# Side-chain changes in a nanobody against a DUF1653 domain-containing protein

The site on this DUF1653 domain-containing protein mixes hydrophobic and charged side chains across strands and loops. A binder must cover the hydrophobic groups without depriving the charged ones of water or a polar partner.

Target sequence: MPPVPGIYRHYKGALYEVLGSAQHSENEETLVVYRALYGEYGLWVRPLAMFTETVEQDGQTRPRFALEKAF

Starting nanobody: QVQLVESGGGLVQAGGSLRLSCAASGSTSSIYITGWYRQAPGKERELVAAILLGSGGTYYADSVKGRFTISRDNAKNTVYLQMNSLKPEDTAVYYCAAFVRGVTPPYWGQGTQVTVSS

Predicted structure:
Amino acid sequence: MPPVPGIYRHYKGALYEVLGSAQHSENEETLVVYRALYGEYGLWVRPLAMFTETVEQDGQTRPRFALEKAF
Amino acid sequence: QVQLVESGGGLVQAGGSLRLSCAASGSTSSIYITGWYRQAPGKERELVAAILLGSGGTYYADSVKGRFTISRDNAKNTVYLQMNSLKPEDTAVYYCAAFVRGVTPPYWGQGTQVTVSS
């Protein structure tokens, strides 16, 4: 399931806005389109599986990006 | 292009209130989110509150939930930040930012100083 648009927190603490998802025109991979809400406020893409994956931190499984507020 | 002007900052005692305003002009129909950020000396600029201008959805940082309220007056192209129960830790320069689809970085105002004395 593609992530809903909204504000997400990366497991290291930084905030991002998910704008939605797109298809890569060459390989049809689904990419999540998102923006950093800090620094240079850059616009980024990441494969859906890598955006939605979990990470291991201090013996705990956490989402790489956690939904803070759906838009 | 979008121009933003903040106002409403000042010196206030702890427990007090201020209302910040962010007046937008120019191509304002292209703005989809307005956010309030703050930056205290020696700290990174942080998102405090944001409003989605279509639906009215809002976001608040945990440090301000229950104390700050973001709102918009569509007729005036103005977004407000009502700040209640102010604490010395809220002392910072407050900036509004306007996010436009397809545009990076966002548009910024010049900032307004908020100083909360204990």

All structures and shifts in binding come from computation, and none is confirmed by measurement. Each candidate changes the best design so far, initially the starting nanobody. Numbering is sequential along each chain and follows no antibody scheme.

## 1. Val103 to Ala

The binder's Val103, in CDR3, hydrogen-bonds through its backbone to target Arg35. According to the prediction, the Ala variant binds about as well as the starting design and is not retained. Its pose is uncertain, but a backbone bond plausibly needs little from the side chain.

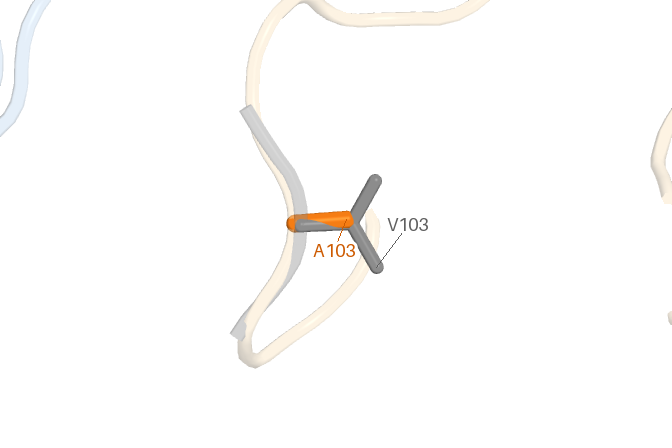
Val103 to Ala, with no target residue near enough to draw; close-ups show old side chains in gray, new ones in orange and target residues in blue. In every panel, a dashed line is a polar contact in that particular model; only those that persist from model to model count as bonds in the text.

## 2. Thr58 to Tyr

Thr58, in CDR2, only grazes target Lys69. The Tyr variant shows essentially no change in computed affinity and is set aside. No reliable pose emerges to show where the ring goes.

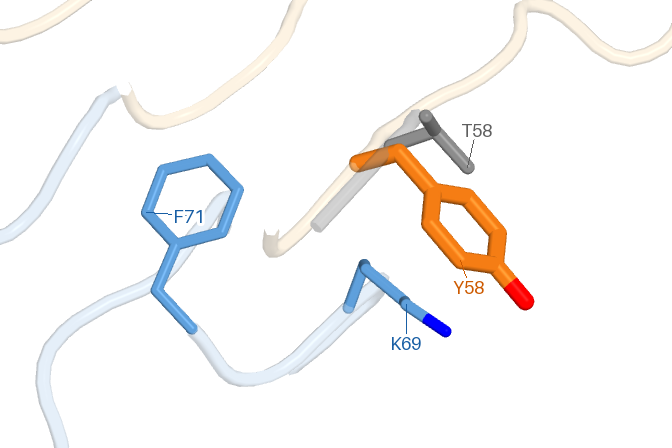
Thr58 to Tyr, with target Lys69 and Phe71.

## 3. Thr58 to Ser and Phe99 to Glu

Thr58 lies at the margin, while Phe99 in CDR3 rests against target Arg35, Leu37 and Tyr41. With the starting design as the baseline, the pair lowers predicted affinity and is dropped. The pose is unresolved. A carboxylate may suit Leu37 and Tyr41 poorly even with Arg35 nearby, although neither change is isolated.

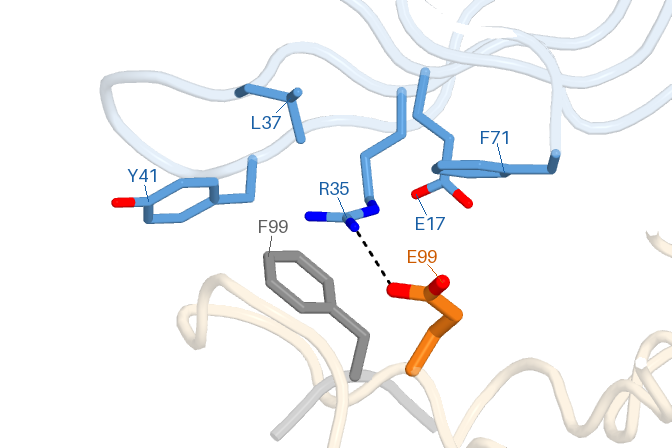
Phe99 to Glu, with target Glu17, Arg35, Leu37, Tyr41 and Phe71.

## 4. Gly57 to Asp

Gly57, in CDR2, has no steady contact with the target. The Asp variant is predicted to bind better and becomes the best design so far.

Asp57 lies against target Phe71, which the binder's Ile33 no longer touches. Binder Tyr59 gains a hydrogen bond to target Glu68, and the backbone of binder Val100 gains one to target Arg35. The benefit may therefore come partly from a small resettling of the interface.

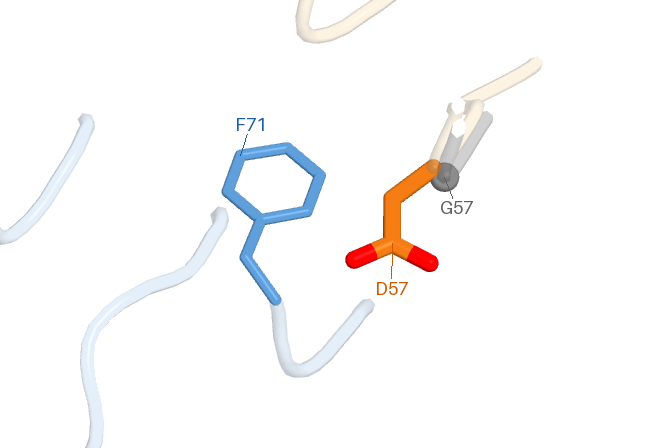
Gly57 to Asp, with target Phe71.

## 5. Thr58 to Ala and Tyr59 to Trp

Thr58 brushes target Lys69 and Phe71. Its CDR2 neighbor Tyr59 contacts target Ile7 and Leu15 and hydrogen-bonds to Glu68. The double variant shows a large gain in predicted affinity, and both changes are carried forward.

Ala58 remains marginal. Trp59 keeps the tyrosine's interactions and also lies along Glu68 and Lys69. Binder Ile33 regains target Phe71 and framework Leu47 meets target Leu37, while binder Phe99 loses target Tyr41. The larger indole plausibly covers more nonpolar surface while still donating a hydrogen bond, but this candidate cannot divide the credit.

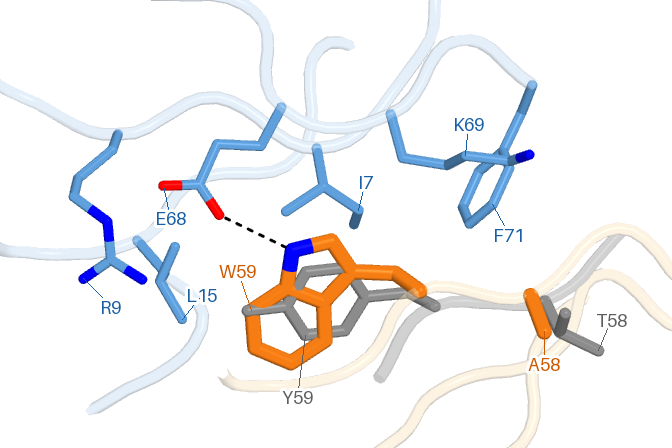
Tyr59 to Trp and Thr58 to Ala, with target Ile7, Arg9, Leu15, Glu68, Lys69 and Phe71.

## 6. Asp57 to Phe and Gly102 to Val

Asp57 contacts target Phe71, and Gly102 in CDR3 skims target Arg35 and Leu43. Relative to the best design so far, the pair sharply lowers predicted affinity and is discarded.

The nanobody adopts a different pose, in which Phe57 meets target Ile7, Leu15, Leu37, Lys69 and Phe71, and Val102 has no steady partner. The ring may compete for the patch that Trp59 occupied, though either change could be responsible.

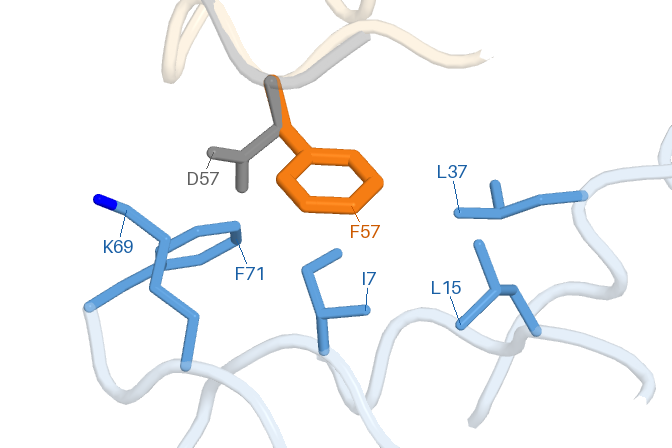
Asp57 to Phe, with the old binder laid onto the new pose beside target Ile7, Leu15, Leu37, Lys69 and Phe71.

## 7. Ala58 to Gln

Ala58 makes glancing contact with target Lys69 and Phe71. According to the prediction, the Gln variant binds less well, so Ala stays. Gln58 only grazes Lys69, and binder Trp59 loses its packing against target Glu68. Gln may unsettle its neighbor, although bulk alone is a doubtful explanation because Tyr was tolerated here beside Tyr59.

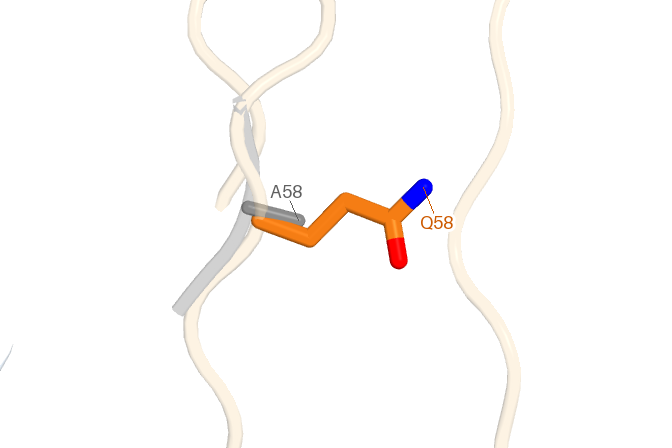
Ala58 to Gln, with no target residue near enough to draw.

## 8. Trp59 to Tyr

Trp59 covers target Ile7, Leu15, Glu68 and Lys69 and hydrogen-bonds to Glu68. The reversion shows a large loss in computed affinity, and Trp is kept.

Tyr59 retains the other partners but loses both interactions with Glu68, and binder Leu47 parts from target Leu37. Because Ala58 is still present, this isolates the indole's contribution and suggests that it supplies much of the gain in candidate 5.

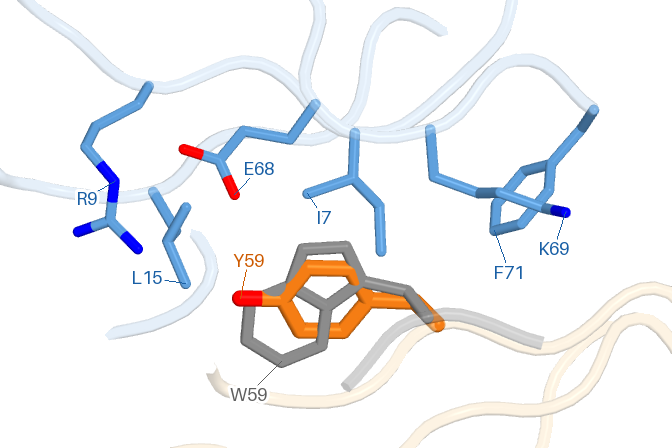
Trp59 to Tyr, with target Ile7, Arg9, Leu15, Glu68, Lys69 and Phe71.

## 9. Val100 to Leu and Thr104 to Tyr

In CDR3, the Val100 backbone hydrogen-bonds to target Arg35, and Thr104 bonds to the backbone of target Tyr41. Together the changes lower predicted affinity greatly, and neither is kept.

Leu100 preserves its bond. Tyr104 trades its bond for packing against target Tyr41 and Gly42, and binder Trp59 stops packing against target Glu68. The short threonine may fit this loop better than a ring, but Leu100 could also contribute.

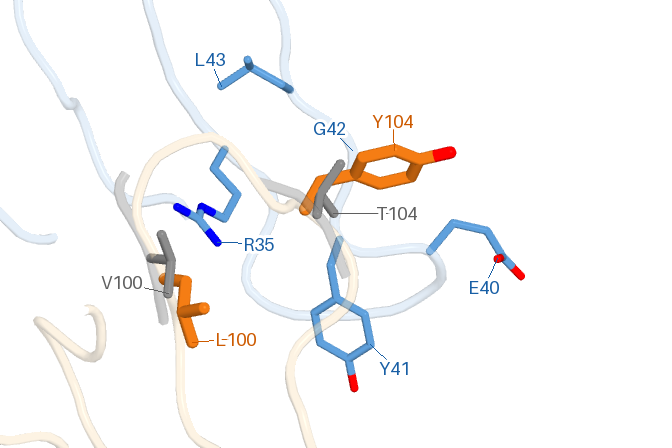
Thr104 to Tyr and Val100 to Leu, with target Arg35, Glu40, Tyr41, Gly42 and Leu43.

## 10. Phe99 to Leu and Pro105 to Met

Phe99 rests on target Arg35 and Leu37, while Pro105, also in CDR3, scarcely reaches target Tyr41. The variant is predicted to bind far worse and is dropped. It has no dependable pose. Losing the flat ring, the proline's restraint on the loop, or both could account for the result.

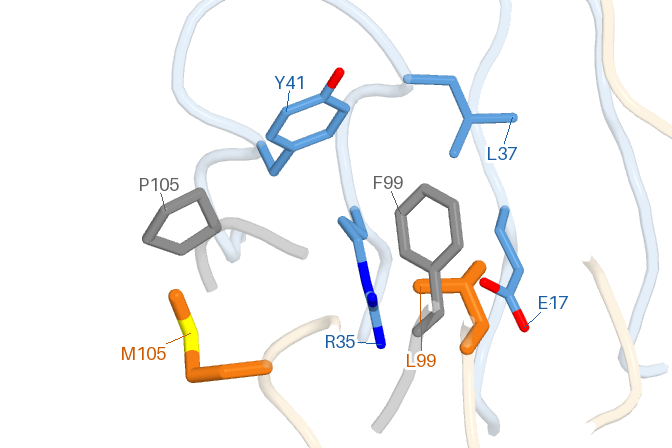
Phe99 to Leu and Pro105 to Met, with target Glu17, Arg35, Leu37 and Tyr41.

## 11. Trp59 to Tyr and Pro106 to Met

Trp59 spans target Ile7, Leu15, Glu68 and Lys69, and Pro106 in CDR3 sits against target Tyr41. The pair shows a large loss in predicted affinity and is not retained.

Tyr59 hydrogen-bonds to Glu68 but packs only against Ile7 and Lys69, while Met106 still contacts Tyr41. Binder Tyr32 gains target Leu19, and binder Thr104 loses its bond to Tyr41. The reversion alone is already costly, so the effect of Met106 is unclear.

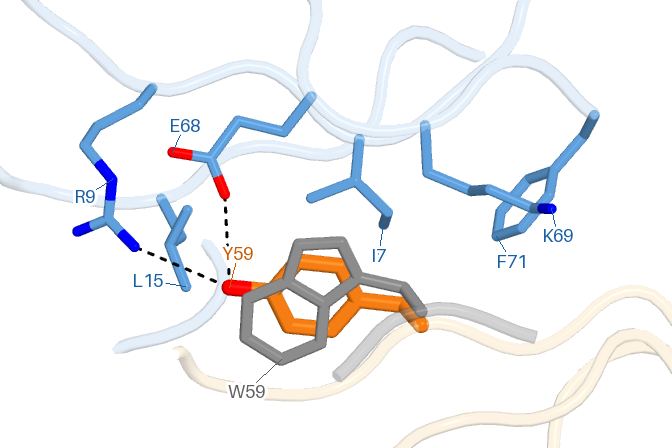
Trp59 to Tyr, with target Ile7, Arg9, Leu15, Glu68, Lys69 and Phe71.

## 12. Ile33 to Pro and Val100 to Leu

Ile33, in CDR1, contacts target Glu17 and Phe71, and Val100 makes its backbone bond to target Arg35. Against the best design so far, computed affinity falls steeply, and the pair is discarded. The pose is uncertain. Proline may distort CDR1, but Leu100 also appears in candidate 9, so the cause remains open.

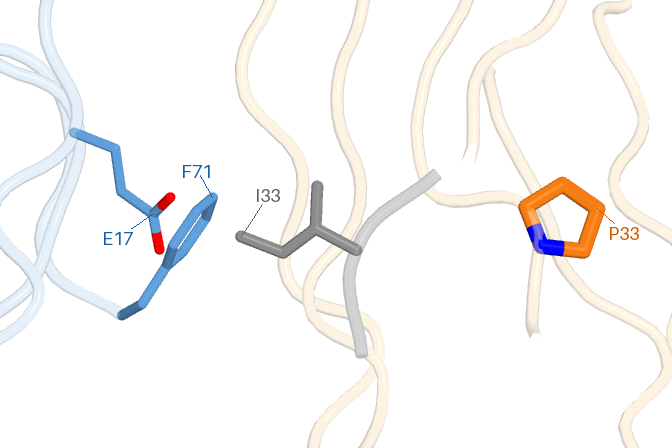
Ile33 to Pro, with the variant laid onto the earlier pose beside target Glu17 and Phe71.

## 13. Asp57 to Met and Trp59 to Arg

Asp57 touches target Phe71, and Trp59 bridges target Ile7 and Leu15 to Glu68 and Lys69. According to the prediction, the variant binds much worse, and it is dropped. No pose is well supported. Arg could pair with Glu68, but probably covers Ile7 and Leu15 poorly; the share due to Met57 is unknown.

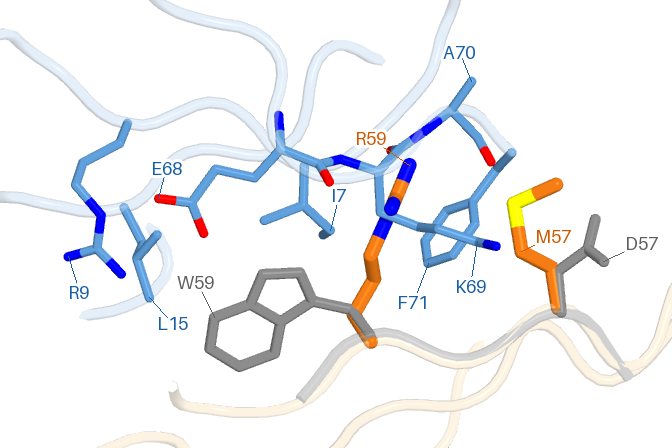
Trp59 to Arg and Asp57 to Met, with the variant laid onto the earlier pose beside target Ile7, Arg9, Leu15, Glu68, Lys69, Ala70 and Phe71.

## 14. Arg101 to Tyr

Arg101, in CDR3, lightly touches target Arg35. The Tyr variant shows little change in predicted affinity, so Arg remains. Tyr101 reaches target Leu19 and removes a positive charge near Arg35, and the contacts do not explain why this brings no benefit.

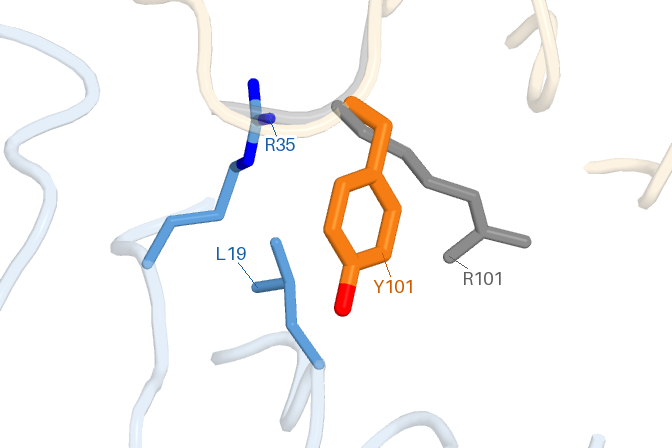
Arg101 to Tyr, with target Leu19 and Arg35.

## 15. Ile33 to Val and Val103 to Glu

Ile33 lies against target Glu17 and Phe71, and the Val103 backbone bonds to target Arg35. The pair leaves predicted affinity near baseline and is not adopted. Val33 keeps Phe71 but loses Glu17, and Glu103 keeps the backbone bond. As with Ala103, the side chain at 103 seems to matter little, though opposing effects could cancel here.

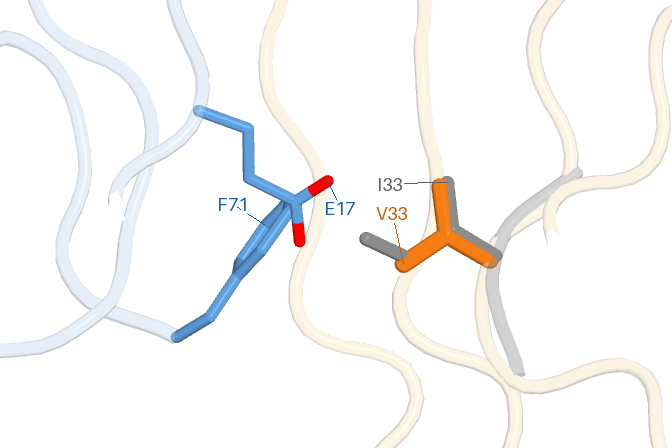
Ile33 to Val, with target Glu17 and Phe71.

## 16. Tyr32 to Phe

Tyr32, in CDR1, both lies against target Glu17 and hydrogen-bonds to it. The Phe variant is predicted to bind far worse, so Tyr stays. Although the new pose is unreliable, only a hydroxyl is removed, which points to its bond with Glu17 as an important anchor.

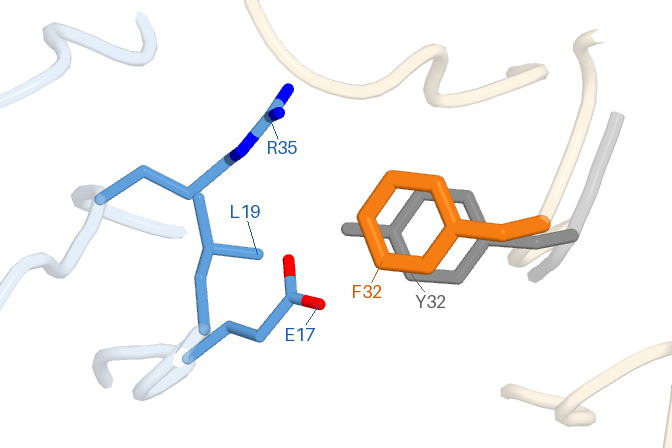
Tyr32 to Phe, with target Glu17, Leu19 and Arg35.

## 17. Gly102 to Leu

Gly102 has only slight contact with target Arg35 and Leu43. The Leu variant shows a gain in computed affinity and becomes the best design so far.

Leu102 settles against target Leu19, plausibly burying nonpolar surface that glycine cannot reach. The shorter Val found no partner in candidate 6, but that variant also carried Phe57 and changed pose.

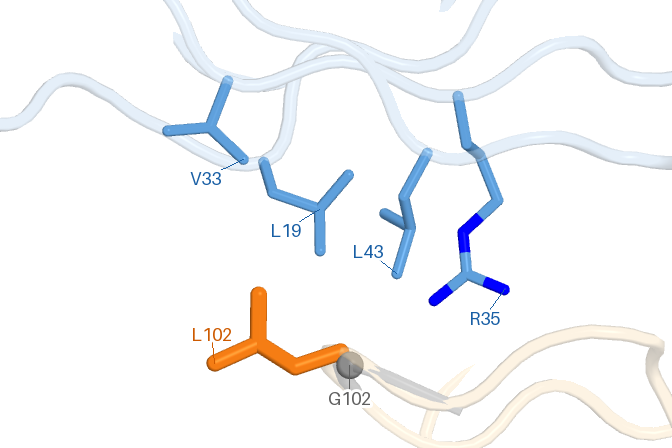
Gly102 to Leu, with target Leu19, Val33, Arg35 and Leu43.

## 18. Leu52 to Asn

Leu52, in CDR2, rests against target Phe71. With the best design so far as the baseline, Asn leaves predicted affinity about level and is not adopted. Asn52 still contacts Phe71, and binder Ala50 and Trp59 now touch it too, perhaps compensating for the less hydrophobic side chain.

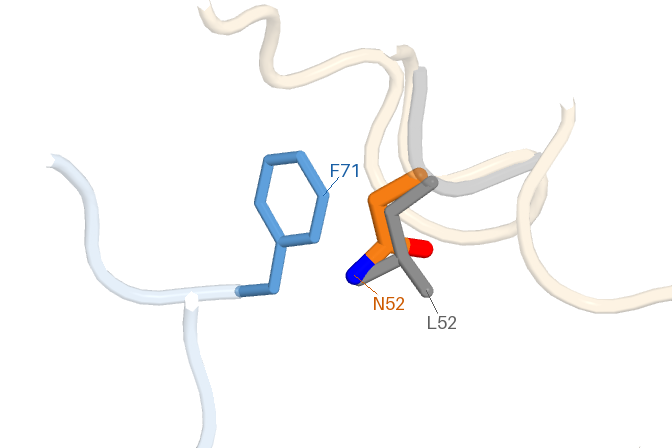
Leu52 to Asn, with target Phe71.

## The resulting design

Candidate 17 is the best overall, carrying Gly57 to Asp, Thr58 to Ala, Tyr59 to Trp and Gly102 to Leu. It is predicted to bind far better than the starting nanobody, with a confidently modelled interface.

Final sequence: QVQLVESGGGLVQAGGSLRLSCAASGSTSSIYITGWYRQAPGKERELVAAILLGSGDAWYADSVKGRFTISRDNAKNTVYLQMNSLKPEDTAVYYCAAFVRLVTPPYWGQGTQVTVSS

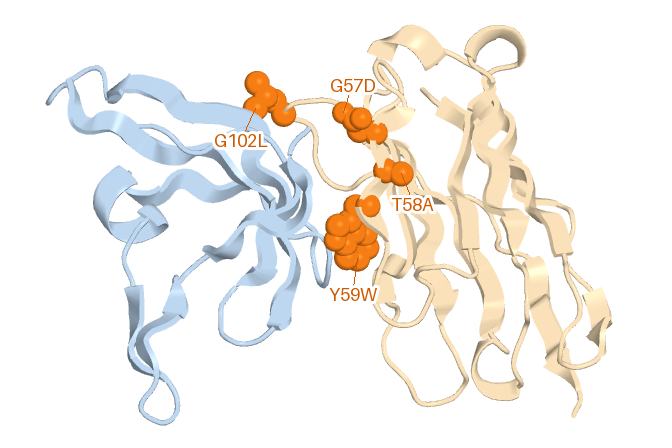
The final complex, with the target in pale blue, the binder in pale orange and the side chains that differ from the start as orange spheres.

## What the predictions favor

The clearest preferences are for aromatic side chains that also donate a hydrogen bond. Binder position 59 favors Trp, which covers target Ile7, Leu15 and Lys69 and bonds to Glu68. Position 32 favors Tyr, which bonds to target Glu17 and, in the final model, Arg35. Asp57 beside target Lys69 and Phe71, and Leu102 against target Leu19, are each favored over glycine.

The rest of CDR3 holds target Arg35 through the backbones of 100 and 103 and the ring of Phe99, and target Tyr41 through Thr104 and Pro106. Framework Tyr37, Leu47 and Trp108, not varied here, cover the target's Leu37 and Tyr41. Binder positions 52, 101 and 103 appear tolerant of the substitutions tried.

The predictions disfavor Tyr at 59, Phe at 32 and Gln at 58. Replacing Asp57, Phe99, Val100, Thr104 or the CDR3 prolines, or placing Pro at 33, also warrants caution, although that evidence comes only from paired changes.